Nanobody variants against a Streptomyces bacteriocin biosynthesis protein

The starting design was a 126-residue nanobody with no reliably predicted position on its target, a thiopeptide-type bacteriocin biosynthesis domain-containing protein from Streptomyces. All structures and binding changes here came from prediction, and none was measured.

Target sequence, possibly a single domain of the protein: MSPIPDDLARAQEEWHATYRQLAVRPRTALRQQLIHLSSEVLFHPYWQGRRSAAWAALHGAPYVRAAS

Starting nanobody: QVQLVESGGGLVQPGGSLRLSCVASGFPEKWAEYSFTGWFRQAPGKEREGLSRIDLDGSGATSYSDSVKGRFTISRDNAKNTVYLQMNSLKPEDTAVYYCARFQIDTDRLILKAYWGQGTQVTVSS

Structure prediction before any mutation:
């Protein structure tokens, strides 16, 4: 696959940062930001519509593992 | 308890149009601001392909895959808990089972969850 575009890389980094902030102190605005970033990453044109590749990109990070 | 139901599939000739509906039920109203809905399709022997998404919050932001951009339009009616996919200029290559999925953050666990409908068949053939 070609190198990750800058906008996708930034969205993934912002996703991680937002997730870490939510883990420390939940807030409505951060939840909204996290879901917006999730939609941008999962449906980014870089994946060419391939759902499994986009989903794996999110699932490979600690933020997508189930919490008890 | 939560459920997504697709409808509007069927048989259509090339160049025709169909409008799919995805009706959500059982989702708490507060979850809409933390969710988005996507349309996907899967043809026999192929991987499930993402087509379009729409955020269910106030932004209503949308995006489209290159394969459907310009031909398909996603829209929503939050009062009816429904997301639509208007499909125009249909081609035989659009033949597939179409699924909607709702993605949201679980407020208790901070995990992204996906809820899938059962699918509706779209067949484009003369």
């Amino acid at each position: 696959m070609s190198p990750i575009p800058d906008d996708l890389a930034r969205a993934q980094e912002e996703w991680h940062a937002t997730y870490r902030q939510l883990a420390v102190r939940p807030r409505t605005a951060l939840r909204q930001q996290l879901i917006h970033l999730s939609s941008e990453v999962l449906f980014h044109p870089y994946w060419q519509g391939r759902r499994s590749a986009a989903w794996a990109a999110l699932h490979g990070a600690p933020y997508v593992r189930a919490a008890s | 308890q939560v459920q997504l139901v697709e409808s509007g599939g069927g048989l259509v000739q090339p160049g025709g149009s169909l409008r799919l509906s995805c009706v959500a039920s059982g989702f708490p109203e507060k979850w809409a601001e933390y969710s988005f809905t996507g349309w996907f399709r899967q043809a026999p022997g192929k991987e499930r392909e993402g087509l379009s998404r729409i955020d269910l919050d106030g932004s209503g932001a949308t995006s489209y895959s290159d394969s459907v951009k310009g031909r398909f339009t996603i829209s929503r009616d939050n009062a009816k808990n429904t997301v639509y996919l208007q499909m125009n200029s249909l081609k035989p290559e659009d033949t597939a089972v179409y699924y909607c999925a709702r993605f949201q953050i679980d407020t208790d666990r901070l995990i992204l969850k996906a809820y899938w409908g059962q699918g509706t068949q779209v067949t484009v053939s003369s």

Residues are numbered sequentially along each chain, without an antibody numbering scheme. Each round mutated the best design so far, called the reference, and was compared with it.

Round 1 made K30E in the binder's CDR1, where the uncertain starting pose left the partners of Lys30 unknown. Predicted affinity was about the same, and the mutation was dropped. Glu30 made no consistent contact with the target, which may be why reversing the charge mattered so little.

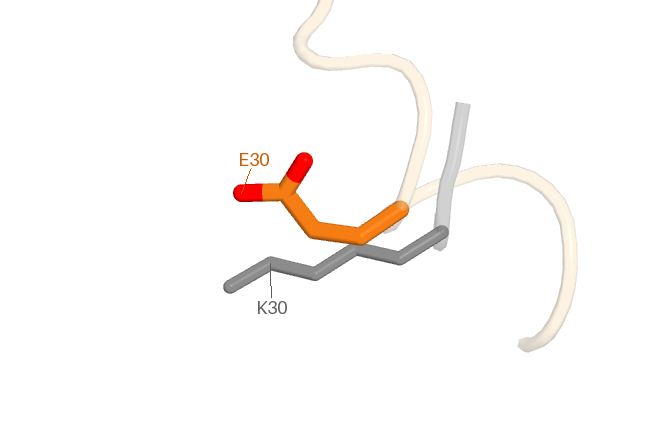
K30E, with the old side chain gray and the new one orange; target residues, blue in other close-ups, are too distant to be drawn. The close-ups each come from a single predicted structure, whose polar contacts are dashed; the description keeps to bonds found in a majority of the models.

Round 2 paired P28S in CDR1 with G60A in CDR2, neither site having known contacts. The variant scored level with the reference and was set aside. Both mutations can alter loop flexibility, but neither Ser28 nor Ala60 steadily engaged the target.

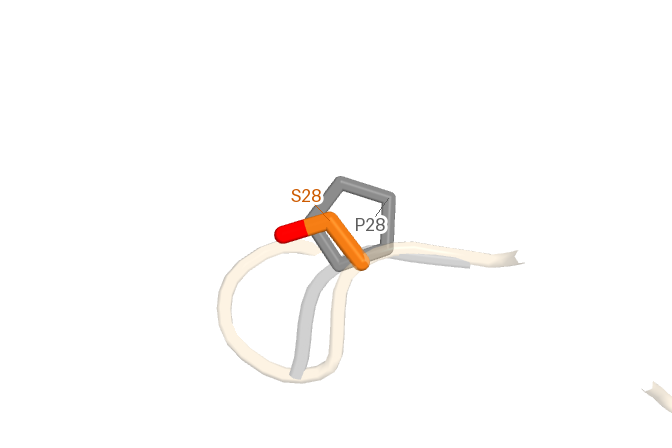
P28S, with no target residue near enough to be drawn.

Round 3, A114G, removed the methyl group of Ala114 in CDR3, whose partners were also undefined. The predicted effect was neutral, so alanine stayed. Gly114 had no lasting contact with the target.

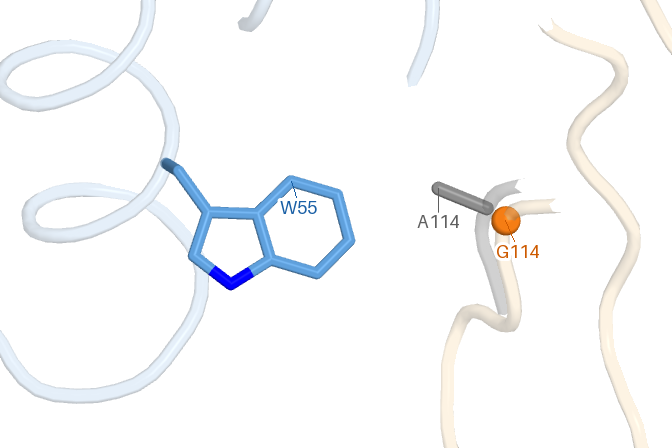
A114G beside target Trp55.

Round 4 tried G38L in CDR1, adding a branched side chain at a glycine with no assignable contacts. It scored below the reference and was discarded. The variant could not be placed reliably either, so no contacts explained the loss.

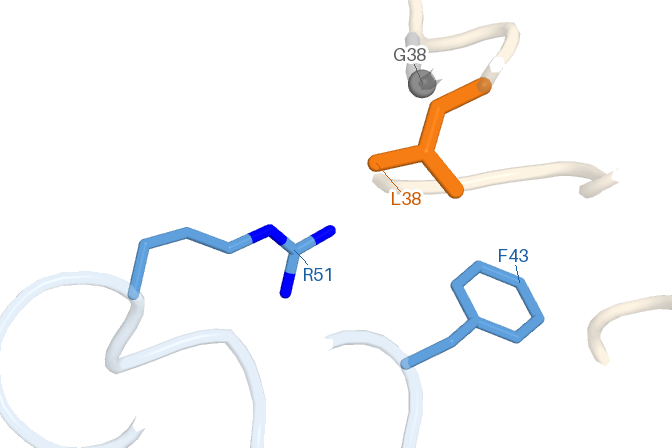
G38L with target Phe43 and Arg51.

Round 5 exchanged a charged CDR3 residue of unknown contacts for an aromatic one, R109Y. Predicted affinity hardly moved, and Arg109 was retained. The pose remained unresolved.

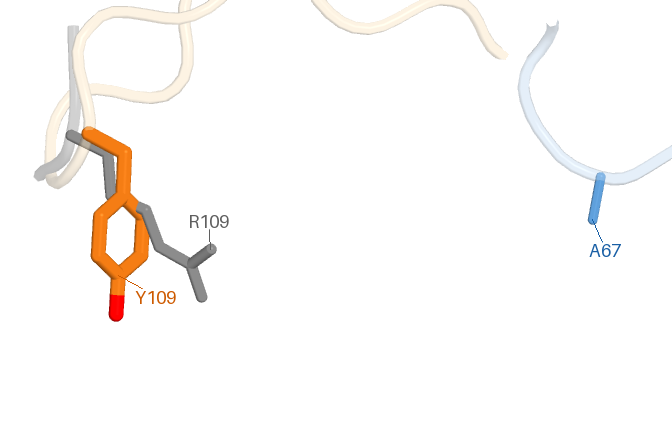
R109Y near target Ala67.

Round 6 introduced I105F in CDR3, where the neighbours of Ile105 were likewise uncertain. The predicted effect was neutral, leaving the starting design as the reference. Phe105 lay against target Leu34 and Ile35, a reasonable hydrophobic match, but the larger side chain apparently offered no advantage.

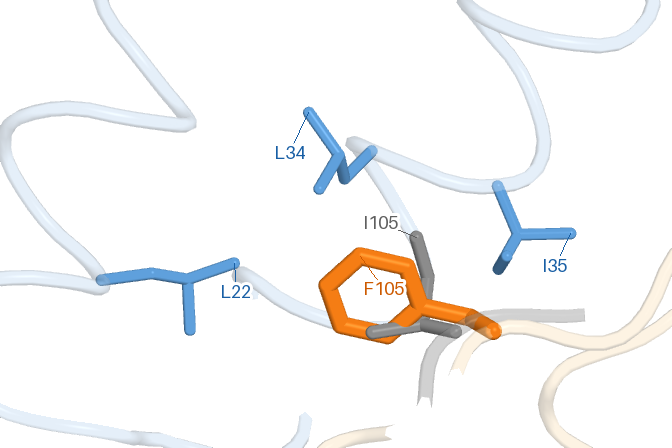
I105F with target Leu22, Leu34 and Ile35.

Round 7, F103Y, added a hydroxyl to Phe103, another CDR3 residue without defined partners. The mutation was predicted to stabilize the complex, and this variant became the reference. Tyr103 rested against target Leu42 and Trp55 in a pose now clear enough to read. Tyrosine keeps a ring for these hydrophobic neighbours while its polar tip may better tolerate water, though no hydrogen bond to the target appeared to account for the gain.

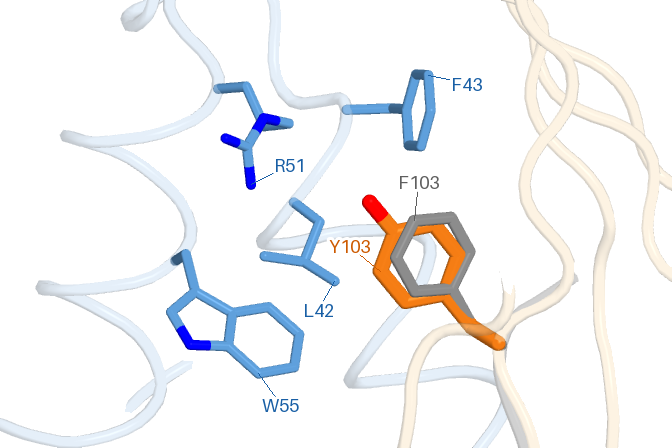
F103Y with target Leu42, Phe43, Arg51 and Trp55.

Round 8 combined F36Y in CDR1 with Y103R. Phe36 had contacted target Ile35, Ser38, Ser39 and Phe43, and Tyr103 had covered target Leu42 and Trp55. Predicted affinity was far lower, and both mutations were rejected. The complex lost its defined pose. Burying a hydroxyl at position 36 or replacing the ring at 103 with a charge could each be costly, but their effects were not separated.

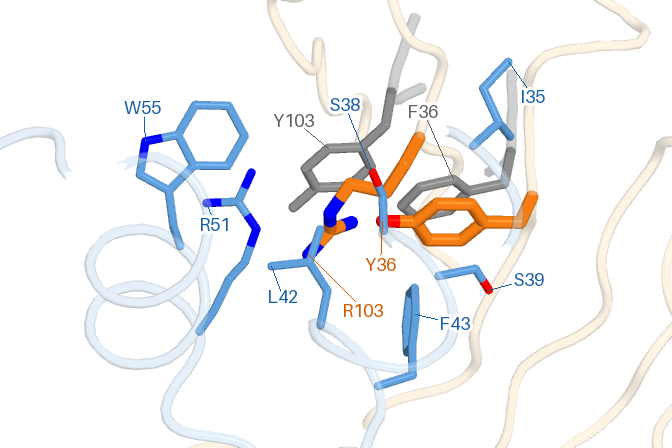
F36Y and Y103R with target Ile35, Ser38, Ser39, Leu42, Phe43 and Trp55.

Round 9 made L110M in CDR3. Leu110 had leaned on target Tyr19 and Leu22, with a hydrogen bond from its backbone to Tyr19. The variant scored about even with the reference and was not kept. Met110 touched the same residues, although the backbone bond disappeared, as did one between binder Glu47 and target Ser52. Preserving the hydrophobic contact may have been enough.

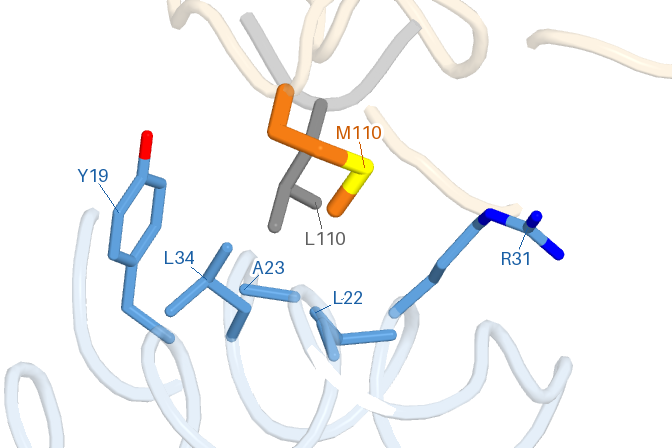
L110M with target Tyr19, Leu22, Ala23, Arg31 and Leu34.

Round 10 tested Y34L in CDR1, where Tyr34 lay across target Thr28, Arg31 and Gln32. The predicted stability of the complex was essentially unchanged, and tyrosine stayed. Leu34 still reached target Arg31 and Gln32, suggesting that an aromatic ring was not essential here.

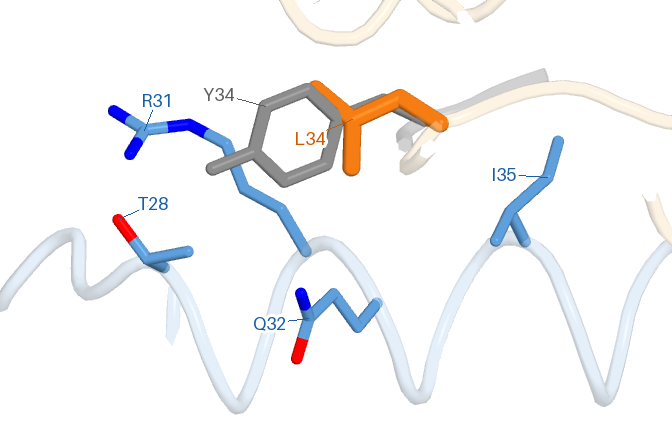
Y34L with target Thr28, Arg31, Gln32 and Ile35.

Round 11 joined G38P with D57E in CDR2. Gly38 had only grazed target Phe43, while Asp57 hydrogen-bonded to target His36. The predicted effect was strongly negative, and the reference stood. No dependable pose remained. Proline may have distorted the backbone, or the longer glutamate may have misplaced the hydrogen bond.

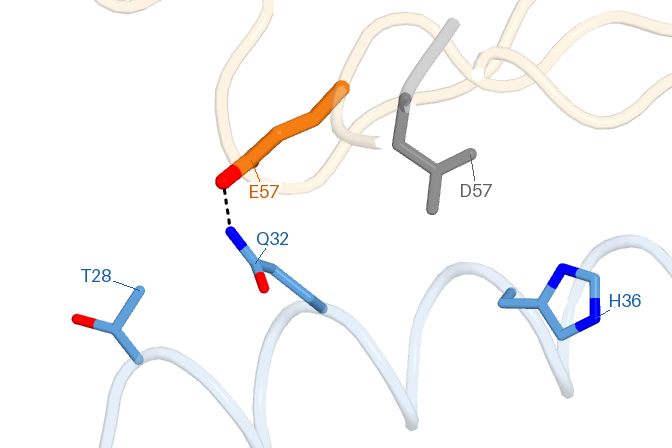
D57E with target Thr28, Gln32 and His36.

Round 12 made G38R alone, at the same glycine on the edge of target Phe43. It scored far below the reference and was dropped. The binder again had no settled position. Together with the leucine result, this suggested little room for a bulky side chain, whether charged or hydrophobic.

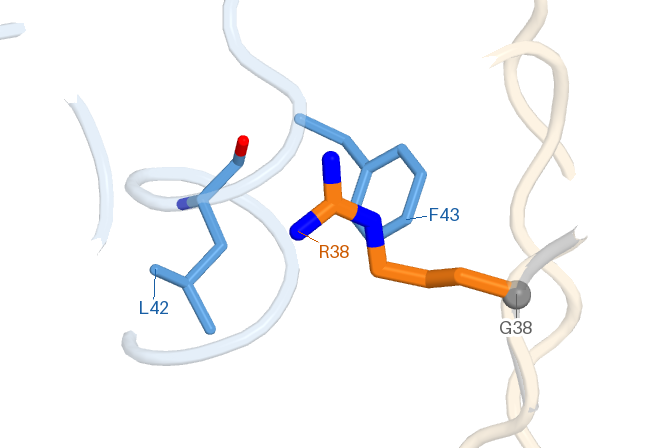
G38R laid onto the earlier design's pose, with target Leu42 and Phe43.

Round 13 brought together R53K in CDR2 and I111E in CDR3. Arg53 had lain against target Ser39 and Phe43, whereas Ile111 had no regular partner on the target. Predicted affinity was higher, and both mutations were carried forward. Lys53 kept those contacts and added a hydrogen bond to target Ser39, while Glu111 remained unengaged. Either the new bond or a more polar residue at a possibly exposed position could have helped.

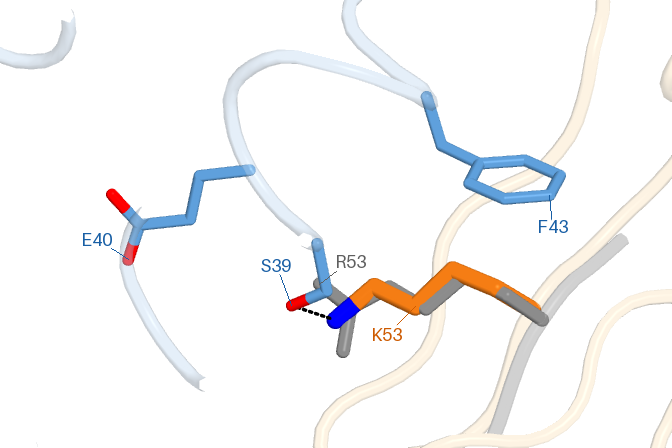
R53K with target Ser39, Glu40 and Phe43.

Round 14 combined Y34S and G38V. Tyr34 had spanned target Thr28, Arg31 and Gln32, and Gly38 had just brushed target Phe43. The pair was predicted to destabilize the complex severely and was discarded. The variant had no trustworthy pose. Crowding by valine would fit the other substitutions at position 38, although the small serine may also have given up contacts that leucine had preserved.

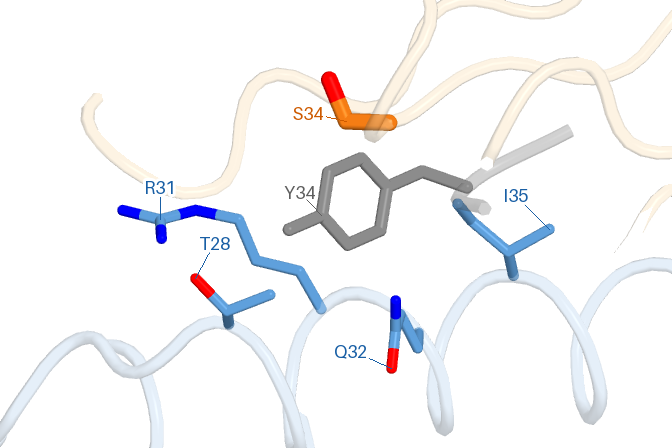
Y34S with target Thr28, Arg31, Gln32 and Ile35.

Round 15 introduced D55H in CDR2, where Asp55 had hydrogen-bonded to target Ser39. The variant scored far above the reference and replaced it. His55 retained a bond to that serine and also pressed against target Ile35 and His36. The imidazole ring probably suited this partly polar, partly hydrophobic stretch of helix because it offers both hydrogen bonding and a flat surface, without the cost of burying a carboxylate.

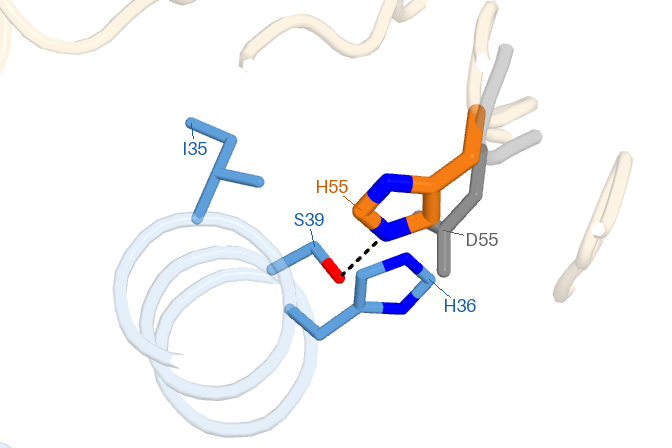
D55H with target Ile35, His36 and Ser39.

Round 16, K53R, restored the original arginine where Lys53 had bonded to target Ser39 and contacted Phe43. The predicted effect was neutral, so lysine remained. Arg53 now made the same contacts, hydrogen bond included. This cast doubt on lysine as the source of the gain in round 13, though His55 had since changed the surroundings.

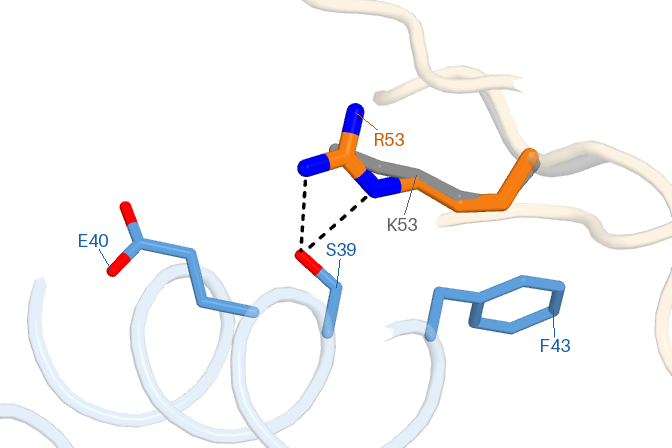
K53R with target Ser39, Glu40 and Phe43.

Round 17 tried L112R in CDR3, where Leu112 sat among target Ser38, Trp55 and His59. Predicted affinity was lower, and leucine was kept. Arg112 touched target Trp15 and His59 and hydrogen-bonded to the backbone of target Leu58, but no longer met Ser38 or Trp55. The new bond apparently did not repay the loss of leucine's compact hydrophobic fit.

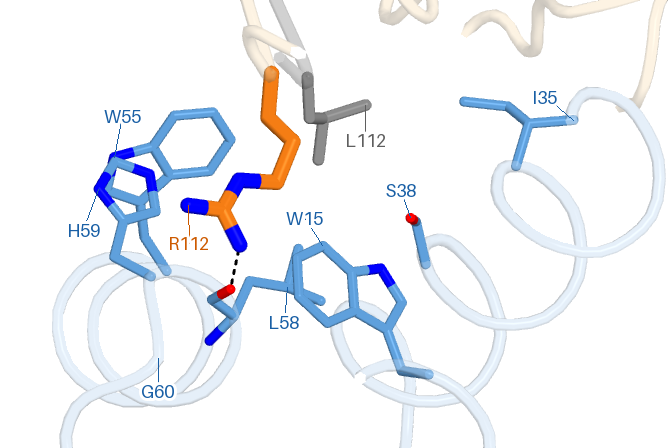
L112R with target Trp15, Ser38, Trp55, Leu58 and His59.

Round 18 made T107V in CDR3, where Thr107 had only marginal contact with target Arg31. The variant scored on a par with the reference and was not adopted. Val107 was just as peripheral, which probably explains why trading a hydroxyl for a methyl made little difference.

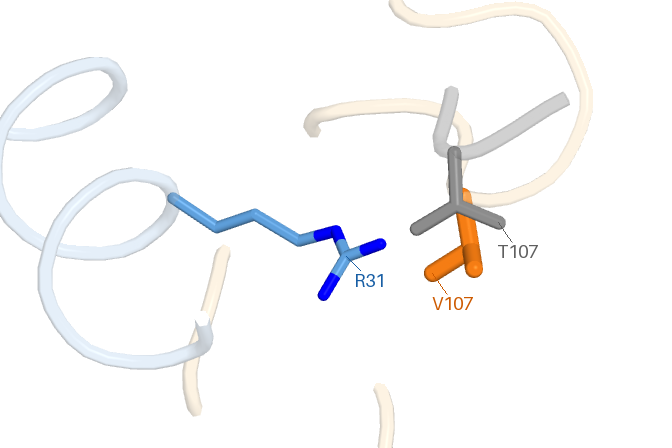
T107V beside target Arg31.

The best design overall came from round 15 and carried R53K, D55H, F103Y and I111E. Its interface was confidently modelled, and its predicted affinity was far higher than that of the start.

Final nanobody: QVQLVESGGGLVQPGGSLRLSCVASGFPEKWAEYSFTGWFRQAPGKEREGLSKIHLDGSGATSYSDSVKGRFTISRDNAKNTVYLQMNSLKPEDTAVYYCARYQIDTDRLELKAYWGQGTQVTVSS

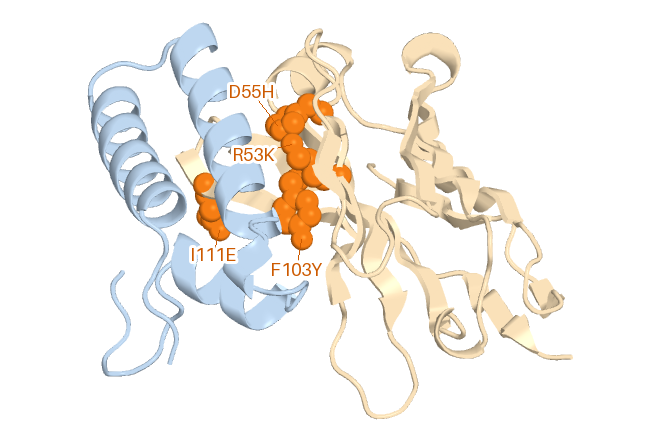
The whole final complex, with the target pale blue, the binder pale orange and the side chains that differ from the start as orange spheres.

Against this target, the predictions favor a binder that covers the helical face from target Thr28 to Phe43 and reaches target Trp55. The clearest preferences are binder His55, combining a hydrogen bond to target Ser39 with ring contacts on Ile35 and His36, and binder Tyr103, lying against target Leu42 and Trp55. Binder position 112 favors leucine over arginine. Other binder sites allow some choice: lysine or arginine at 53, tyrosine or leucine at 34, isoleucine or phenylalanine at 105, and leucine or methionine at 110.

Binder Phe36 in the middle of the helical face and Asp57 at target His36 look worth keeping, although neither was mutated alone. The framework also contributes contacts that were never varied directly, including binder Phe40 and Trp116 against target Arg51. The predictions favor leaving glycine at binder position 38, since every variant that replaced it scored lower, and avoiding charged side chains in place of the hydrophobic contacts around target Trp55.